The starting design was an 81-residue minibinder that rested two helices against a YCII-related domain-containing protein from Actinomycetes. All structures and binding outcomes described here were computed, and none was measured in an assay.

Target sequence: MSPELFVLIVHHVGDPAEVEKHTPGHIAYLEKHHAAGVFVLSGQTRPEEYGGVILARGVTRAELDAVIAEDPFVRSGVSEYTVFTMGARRAHPDVLKAVRGEIR

Starting binder sequence: SNFDSKSKEEKQAIIDALNEKLAAGFSTLKKADRETVKKLEKTKSKKVKKELRKKLRGIDKADRKLAKGAVKTQALADANQ

From the binder's first helix, Asn19, Leu22, Ala23 and Phe26 gathered around Pro24 in a target helix, with Phe26 also reaching Thr23 and Ile27. Further along, binder Lys30 and Arg34 lay against target loop residue Glu48, while Asp33 formed a salt bridge with target Arg46 and Val37 rested beside it. From the second helix, Ala70 met target Pro24, Val71 met Ala28 and Glu31, and Gln74 met Ala28. Each round mutated the incumbent, the best design up to that point.

The first round built a Val37 to Ile variant from the starting design, and it was predicted to be a much weaker binder. Valine had touched target Arg46, whereas the isoleucine variant could not be placed reliably. The extra carbon may have been too much for this spot.

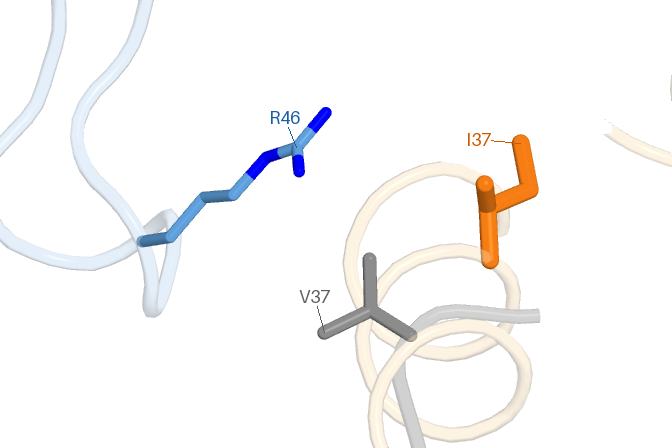
Val37 to Ile near target Arg46, overlaid on the earlier pose, with the old side chain gray, the new one orange and target residues blue. The close-ups each come from a single predicted structure, whose polar contacts are dashed; some don't hold up in repeat predictions, and the text doesn't count them.

Round 2 paired Val37 to Ile with Gly69 to Ala, and our model estimated that binding fell sharply. Gly69, in the second helix, had made no consistent target contact. Although alanine generally stabilizes helices relative to glycine, it did not rescue the Ile37 variant, whose placement remained uncertain.

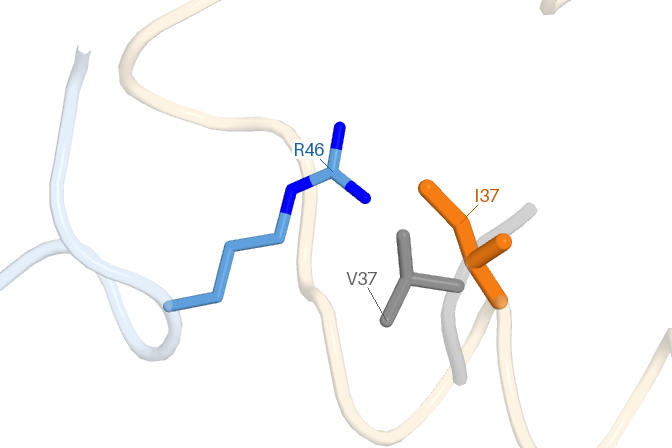
Val37 to Ile near target Arg46, overlaid on the earlier pose.

With Phe26 to Ser in round 3, the binder appeared in the prediction to bind far less tightly. The ring had spanned target Thr23, Pro24 and Ile27, and without it no dependable binding mode emerged. Small, polar serine presumably could not cover this largely nonpolar patch.

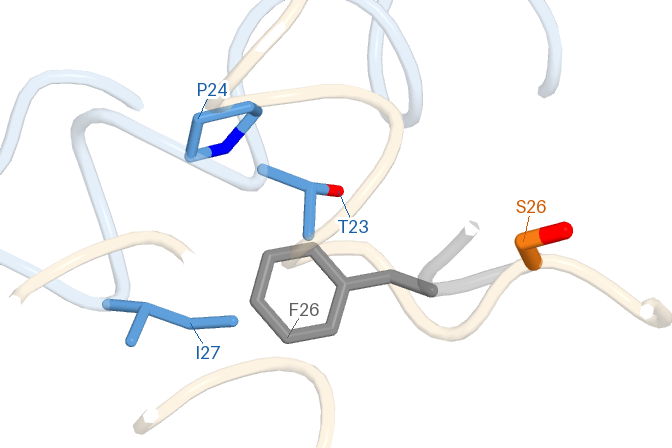
Phe26 to Ser beside target Thr23, Pro24 and Ile27, overlaid on the earlier pose.

Under Asn19 to Phe and Leu22 to Phe in round 4, the interface was expected to become stronger. Both positions still contacted target Pro24, and aromatic rings often associate well with proline. Elsewhere, binder Lys30 gained a salt bridge to target Glu48, Leu56 came against target Arg46, and Asp60 formed a salt bridge with that arginine. The double mutant became the incumbent, although this round could not apportion the credit.

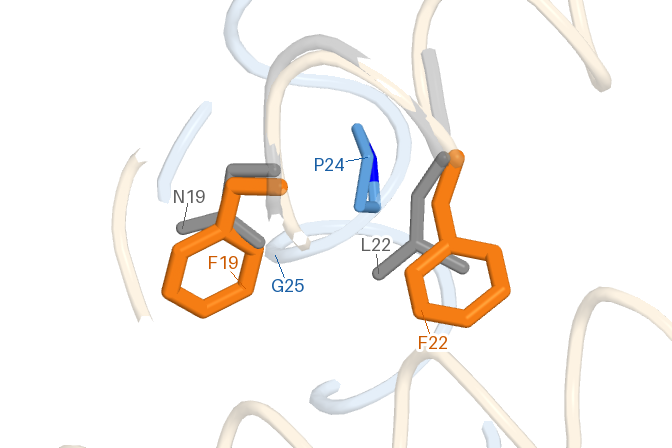
Asn19 to Phe and Leu22 to Phe beside target Pro24 and Gly25.

Round 5 derived an Arg57 to Ala variant from the new incumbent, and it was predicted to bind about equally well. Neither side chain at this second-helix position engaged the target consistently, which probably explained the tolerance. Arg57 was retained.

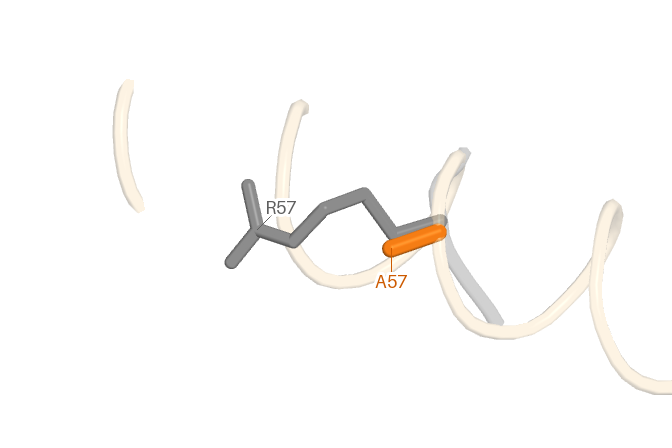
Arg57 to Ala, with no target residue near enough to be drawn.

For Glu41 to Phe together with Val71 to Ile in round 6, our model estimated a large loss of binding. Glu41 had only grazed target Pro47, while Val71 had sat against Ala28 and Glu31. The variant had no trustworthy placement. Crowding at position 71 or the exchange of a charge for a bulky ring at 41 could have been responsible.

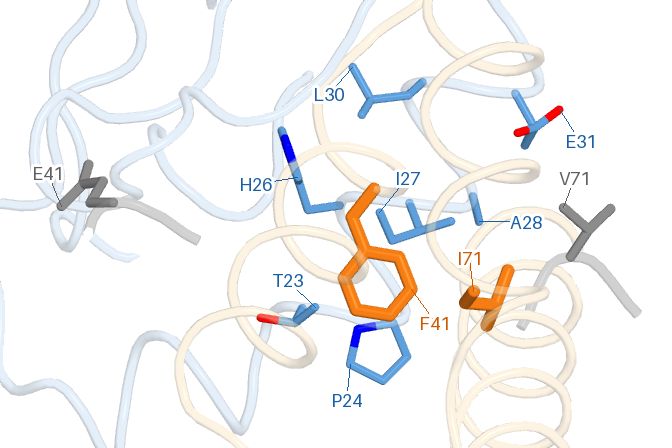
Val71 to Ile and Glu41 to Phe, overlaid on the earlier pose, with target residues including Ile27, Ala28 and Glu31.

With Val37 to Ile in round 7, now on the double mutant, the modelled binder appeared to hold the target much less tightly. Ile37 still touched target Arg46, but the binder shifted, and its Leu56 and Asp60 lost contact with that arginine. Together with round 1, this suggested little room for enlarging Val37.

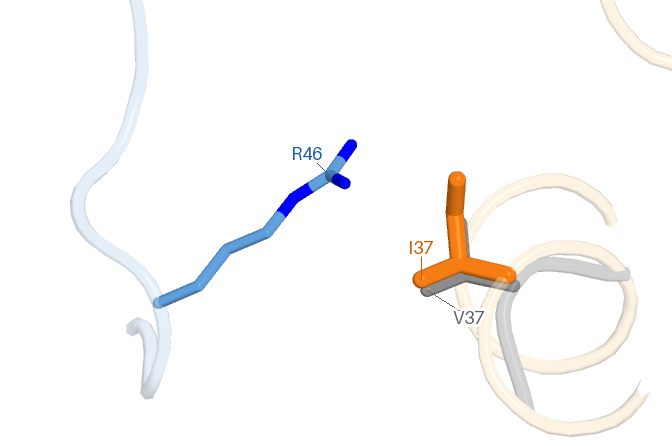
Val37 to Ile near target Arg46, with the old binder overlaid on the new pose.

Under the reversion of Phe19 to Asn in round 8, the interface was expected to become far weaker. Phe19 had lain against target Pro24, and with asparagine restored the binder's position became uncertain. Phe22 alone was thus insufficient, implying that the large nonpolar ring at position 19 underlay the gain in round 4.

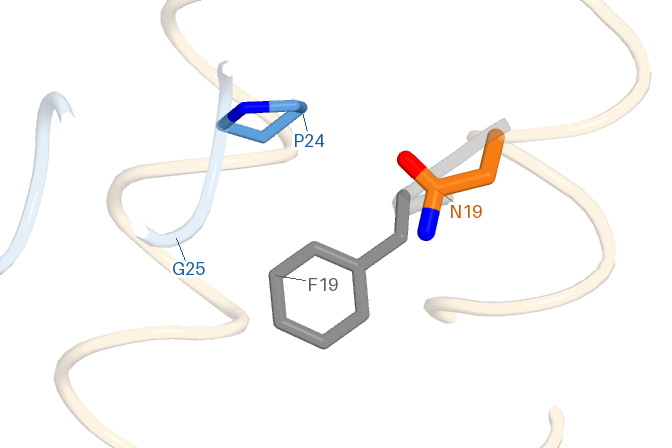
Phe19 to Asn beside target Pro24 and Gly25, overlaid on the earlier pose.

Round 9 reverted Phe22 to Leu, and this variant was predicted to be the stronger binder. Leucine kept the contact with target Pro24, perhaps fitting beside Phe19 more easily than another ring. The Lys30 salt bridge and the Leu56 and Asp60 contacts from round 4 disappeared, so the contacts alone did not explain the gain. This design, carrying only Asn19 to Phe, became the incumbent.

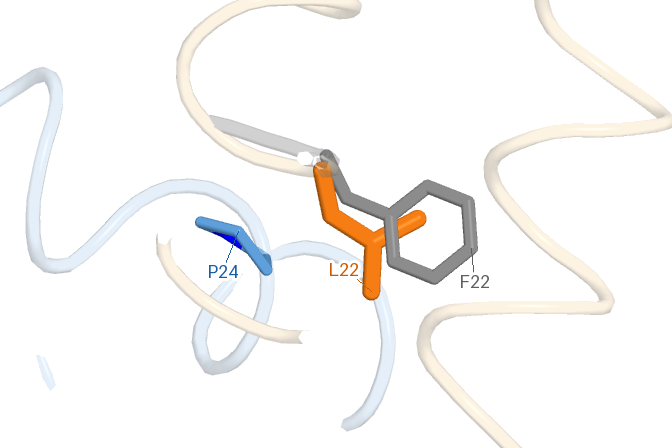
Phe22 to Leu beside target Pro24.

Round 10 combined Ala23 to Thr with Ala70 to Tyr, which our model estimated to diminish binding greatly. Both alanines had touched target Pro24, and Ala23 had also reached Glu20. No convincing arrangement was found for the variant. Larger side chains may have held the helices away from the target, but neither mutation was tested alone.

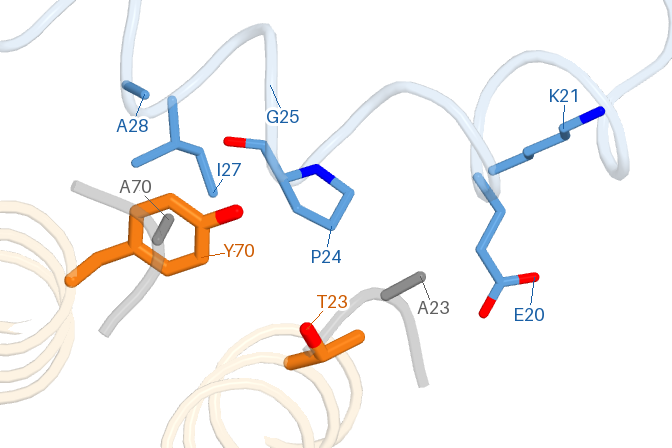
Ala70 to Tyr and Ala23 to Thr, with target residues including Glu20, Pro24 and Ala28.

With Ala70 to Asn in round 11, the binder appeared to bind far less tightly in the computation. Alanine's methyl group had met target Pro24, whereas the asparagine variant could not be positioned with confidence. A larger, polar amide probably suited this close, nonpolar contact poorly.

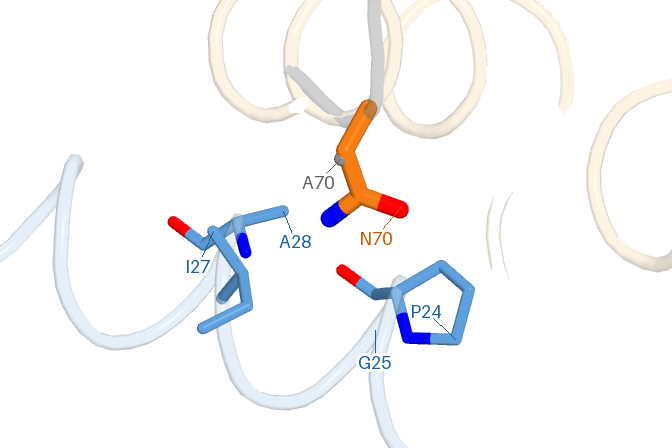
Ala70 to Asn near target Pro24, Gly25, Ile27 and Ala28, overlaid on the earlier pose.

Under Asp33 to Glu in round 12, the interface was expected to become neither appreciably stronger nor weaker. Glutamate preserved the salt bridge to target Arg46, suggesting that the flexible arginine could accommodate either length of acidic side chain. The incumbent kept Asp33.

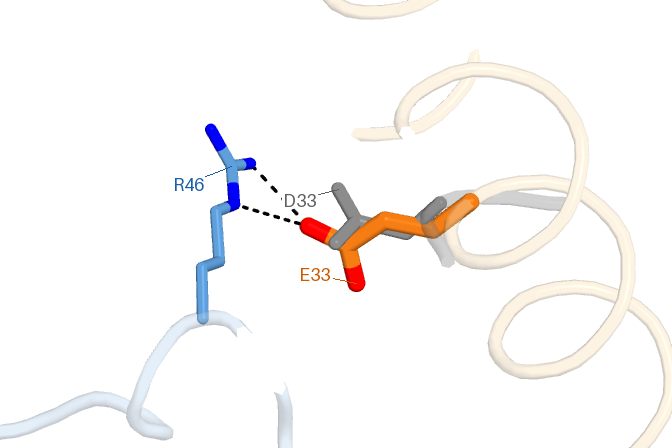
Asp33 to Glu beside target Arg46.

The Leu22 to Ile variant of round 13 was predicted to be a weaker binder than the incumbent. Isoleucine still met target Pro24, and binder Leu56 and Asp60 even regained their contacts with Arg46, so lost contacts did not account for the result. Branching next to the backbone may have suited this helical position less well than leucine's shape.

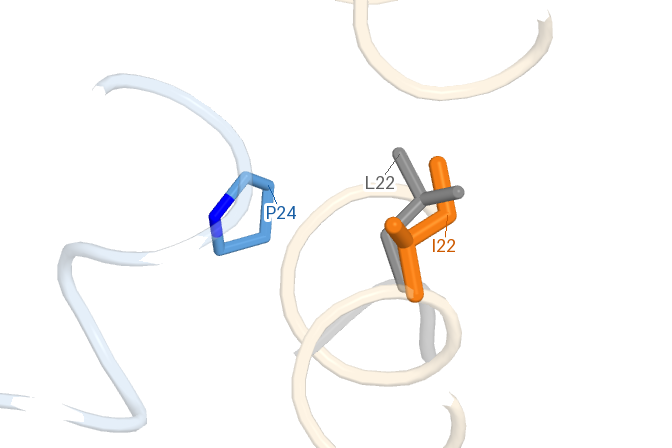
Leu22 to Ile beside target Pro24.

For Lys30 to Asn in round 14, our model estimated diminished binding. Lysine had lain against target Glu48, but asparagine only brushed Gln44 on a target strand. The shorter, neutral side chain likely lacked both the reach and the charge to complement the glutamate.

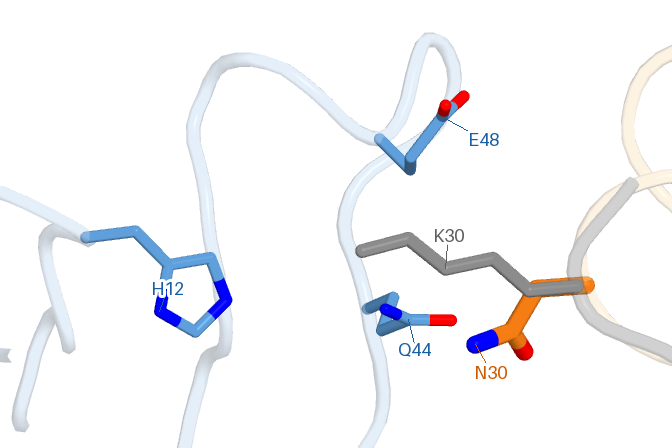
Lys30 to Asn near target His12, Gln44 and Glu48.

With Ala70 to Pro in round 15, modelled binding appeared much looser. No reliable placement remained to replace alanine's contact with target Pro24. Proline lacks the backbone amide hydrogen that helical hydrogen bonding uses, and it may have distorted the second helix where it met the target.

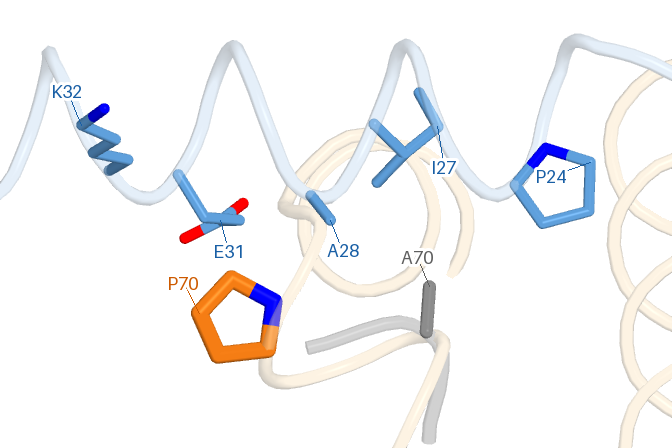
Ala70 to Pro, overlaid on the earlier pose, with target residues including Pro24, Ile27 and Ala28.

Under Phe26 to Tyr and Ala70 to Gln in round 16, the interface was expected to become far weaker. The binder adopted a different pose: position 26 left target Thr23, Pro24 and Ile27 for Glu31, Lys32 and Ala35, and position 70 left Pro24 for Ala28 and Lys32. Added bulk and polarity may have displaced it, though the two mutations could not be judged separately.

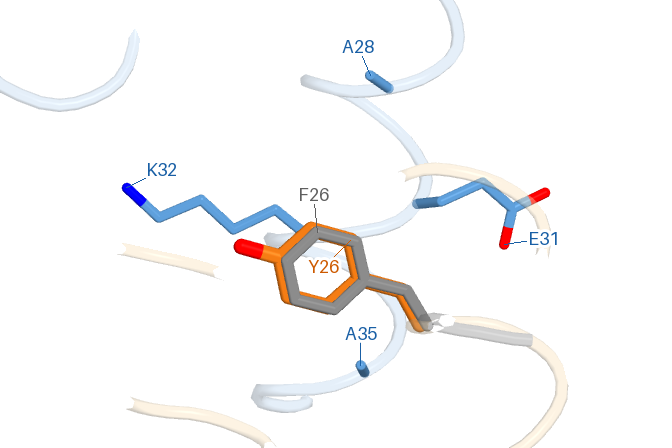
Phe26 to Tyr near target Ala28, Glu31, Lys32 and Ala35, with the old binder overlaid on the new pose.

Round 17 built a variant with Asp33 to Glu and Val71 to Ala, predicted to be a much weaker binder. Glu33 retained the salt bridge to target Arg46, but Ala71 lost Glu31 and scarcely reached Ala28, and binder Arg34 lost contact with target Glu48. Because Asp33 to Glu alone had made little difference, the truncation of Val71 was the likely cause.

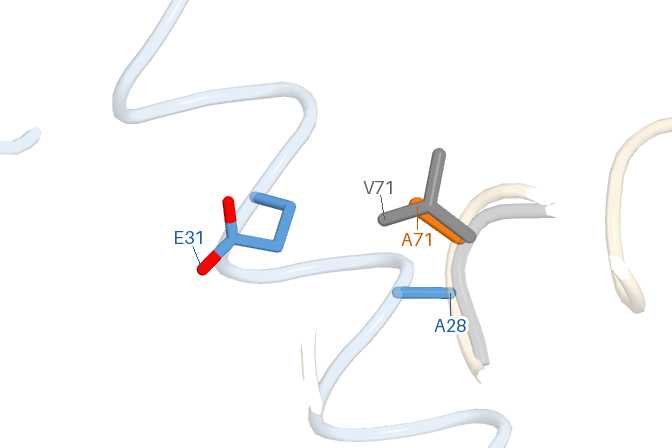
Val71 to Ala beside target Ala28 and Glu31.

The best design overall was the incumbent from round 9, which differed from the start only by Asn19 to Phe. It was predicted to bind far better than the starting design, with a confidently modelled interface in which binder Ala23 and Ser27 also touched target Glu20 and Arg34 formed a salt bridge with target Glu48.

Final binder sequence: SNFDSKSKEEKQAIIDALFEKLAAGFSTLKKADRETVKKLEKTKSKKVKKELRKKLRGIDKADRKLAKGAVKTQALADANQ

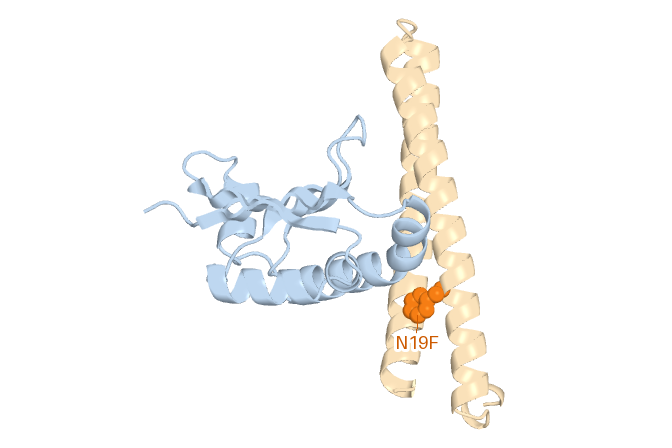
The final complex, with the target pale blue, the binder pale orange and the side chain differing from the start shown as orange spheres.

Overall, the predictions favored a closely fitted nonpolar cluster around target Pro24: phenylalanine at binder positions 19 and 26, leucine over phenylalanine or isoleucine at 22, and alanine at 70. Ala23 belonged to this cluster but was never varied alone. Valine was favored at 71, against target Ala28 and Glu31, and at 37, against Arg46. Toward the target's charged loop, the predictions favored an acidic residue of either length at binder position 33 for Arg46 and a long, basic one at 30 for Glu48. They argued against small polar replacements for the phenylalanines, asparagine or proline at 70, isoleucine at 37 and shortening Val71 or Lys30. Additional contacts with Arg46 did not by themselves signal stronger predicted binding.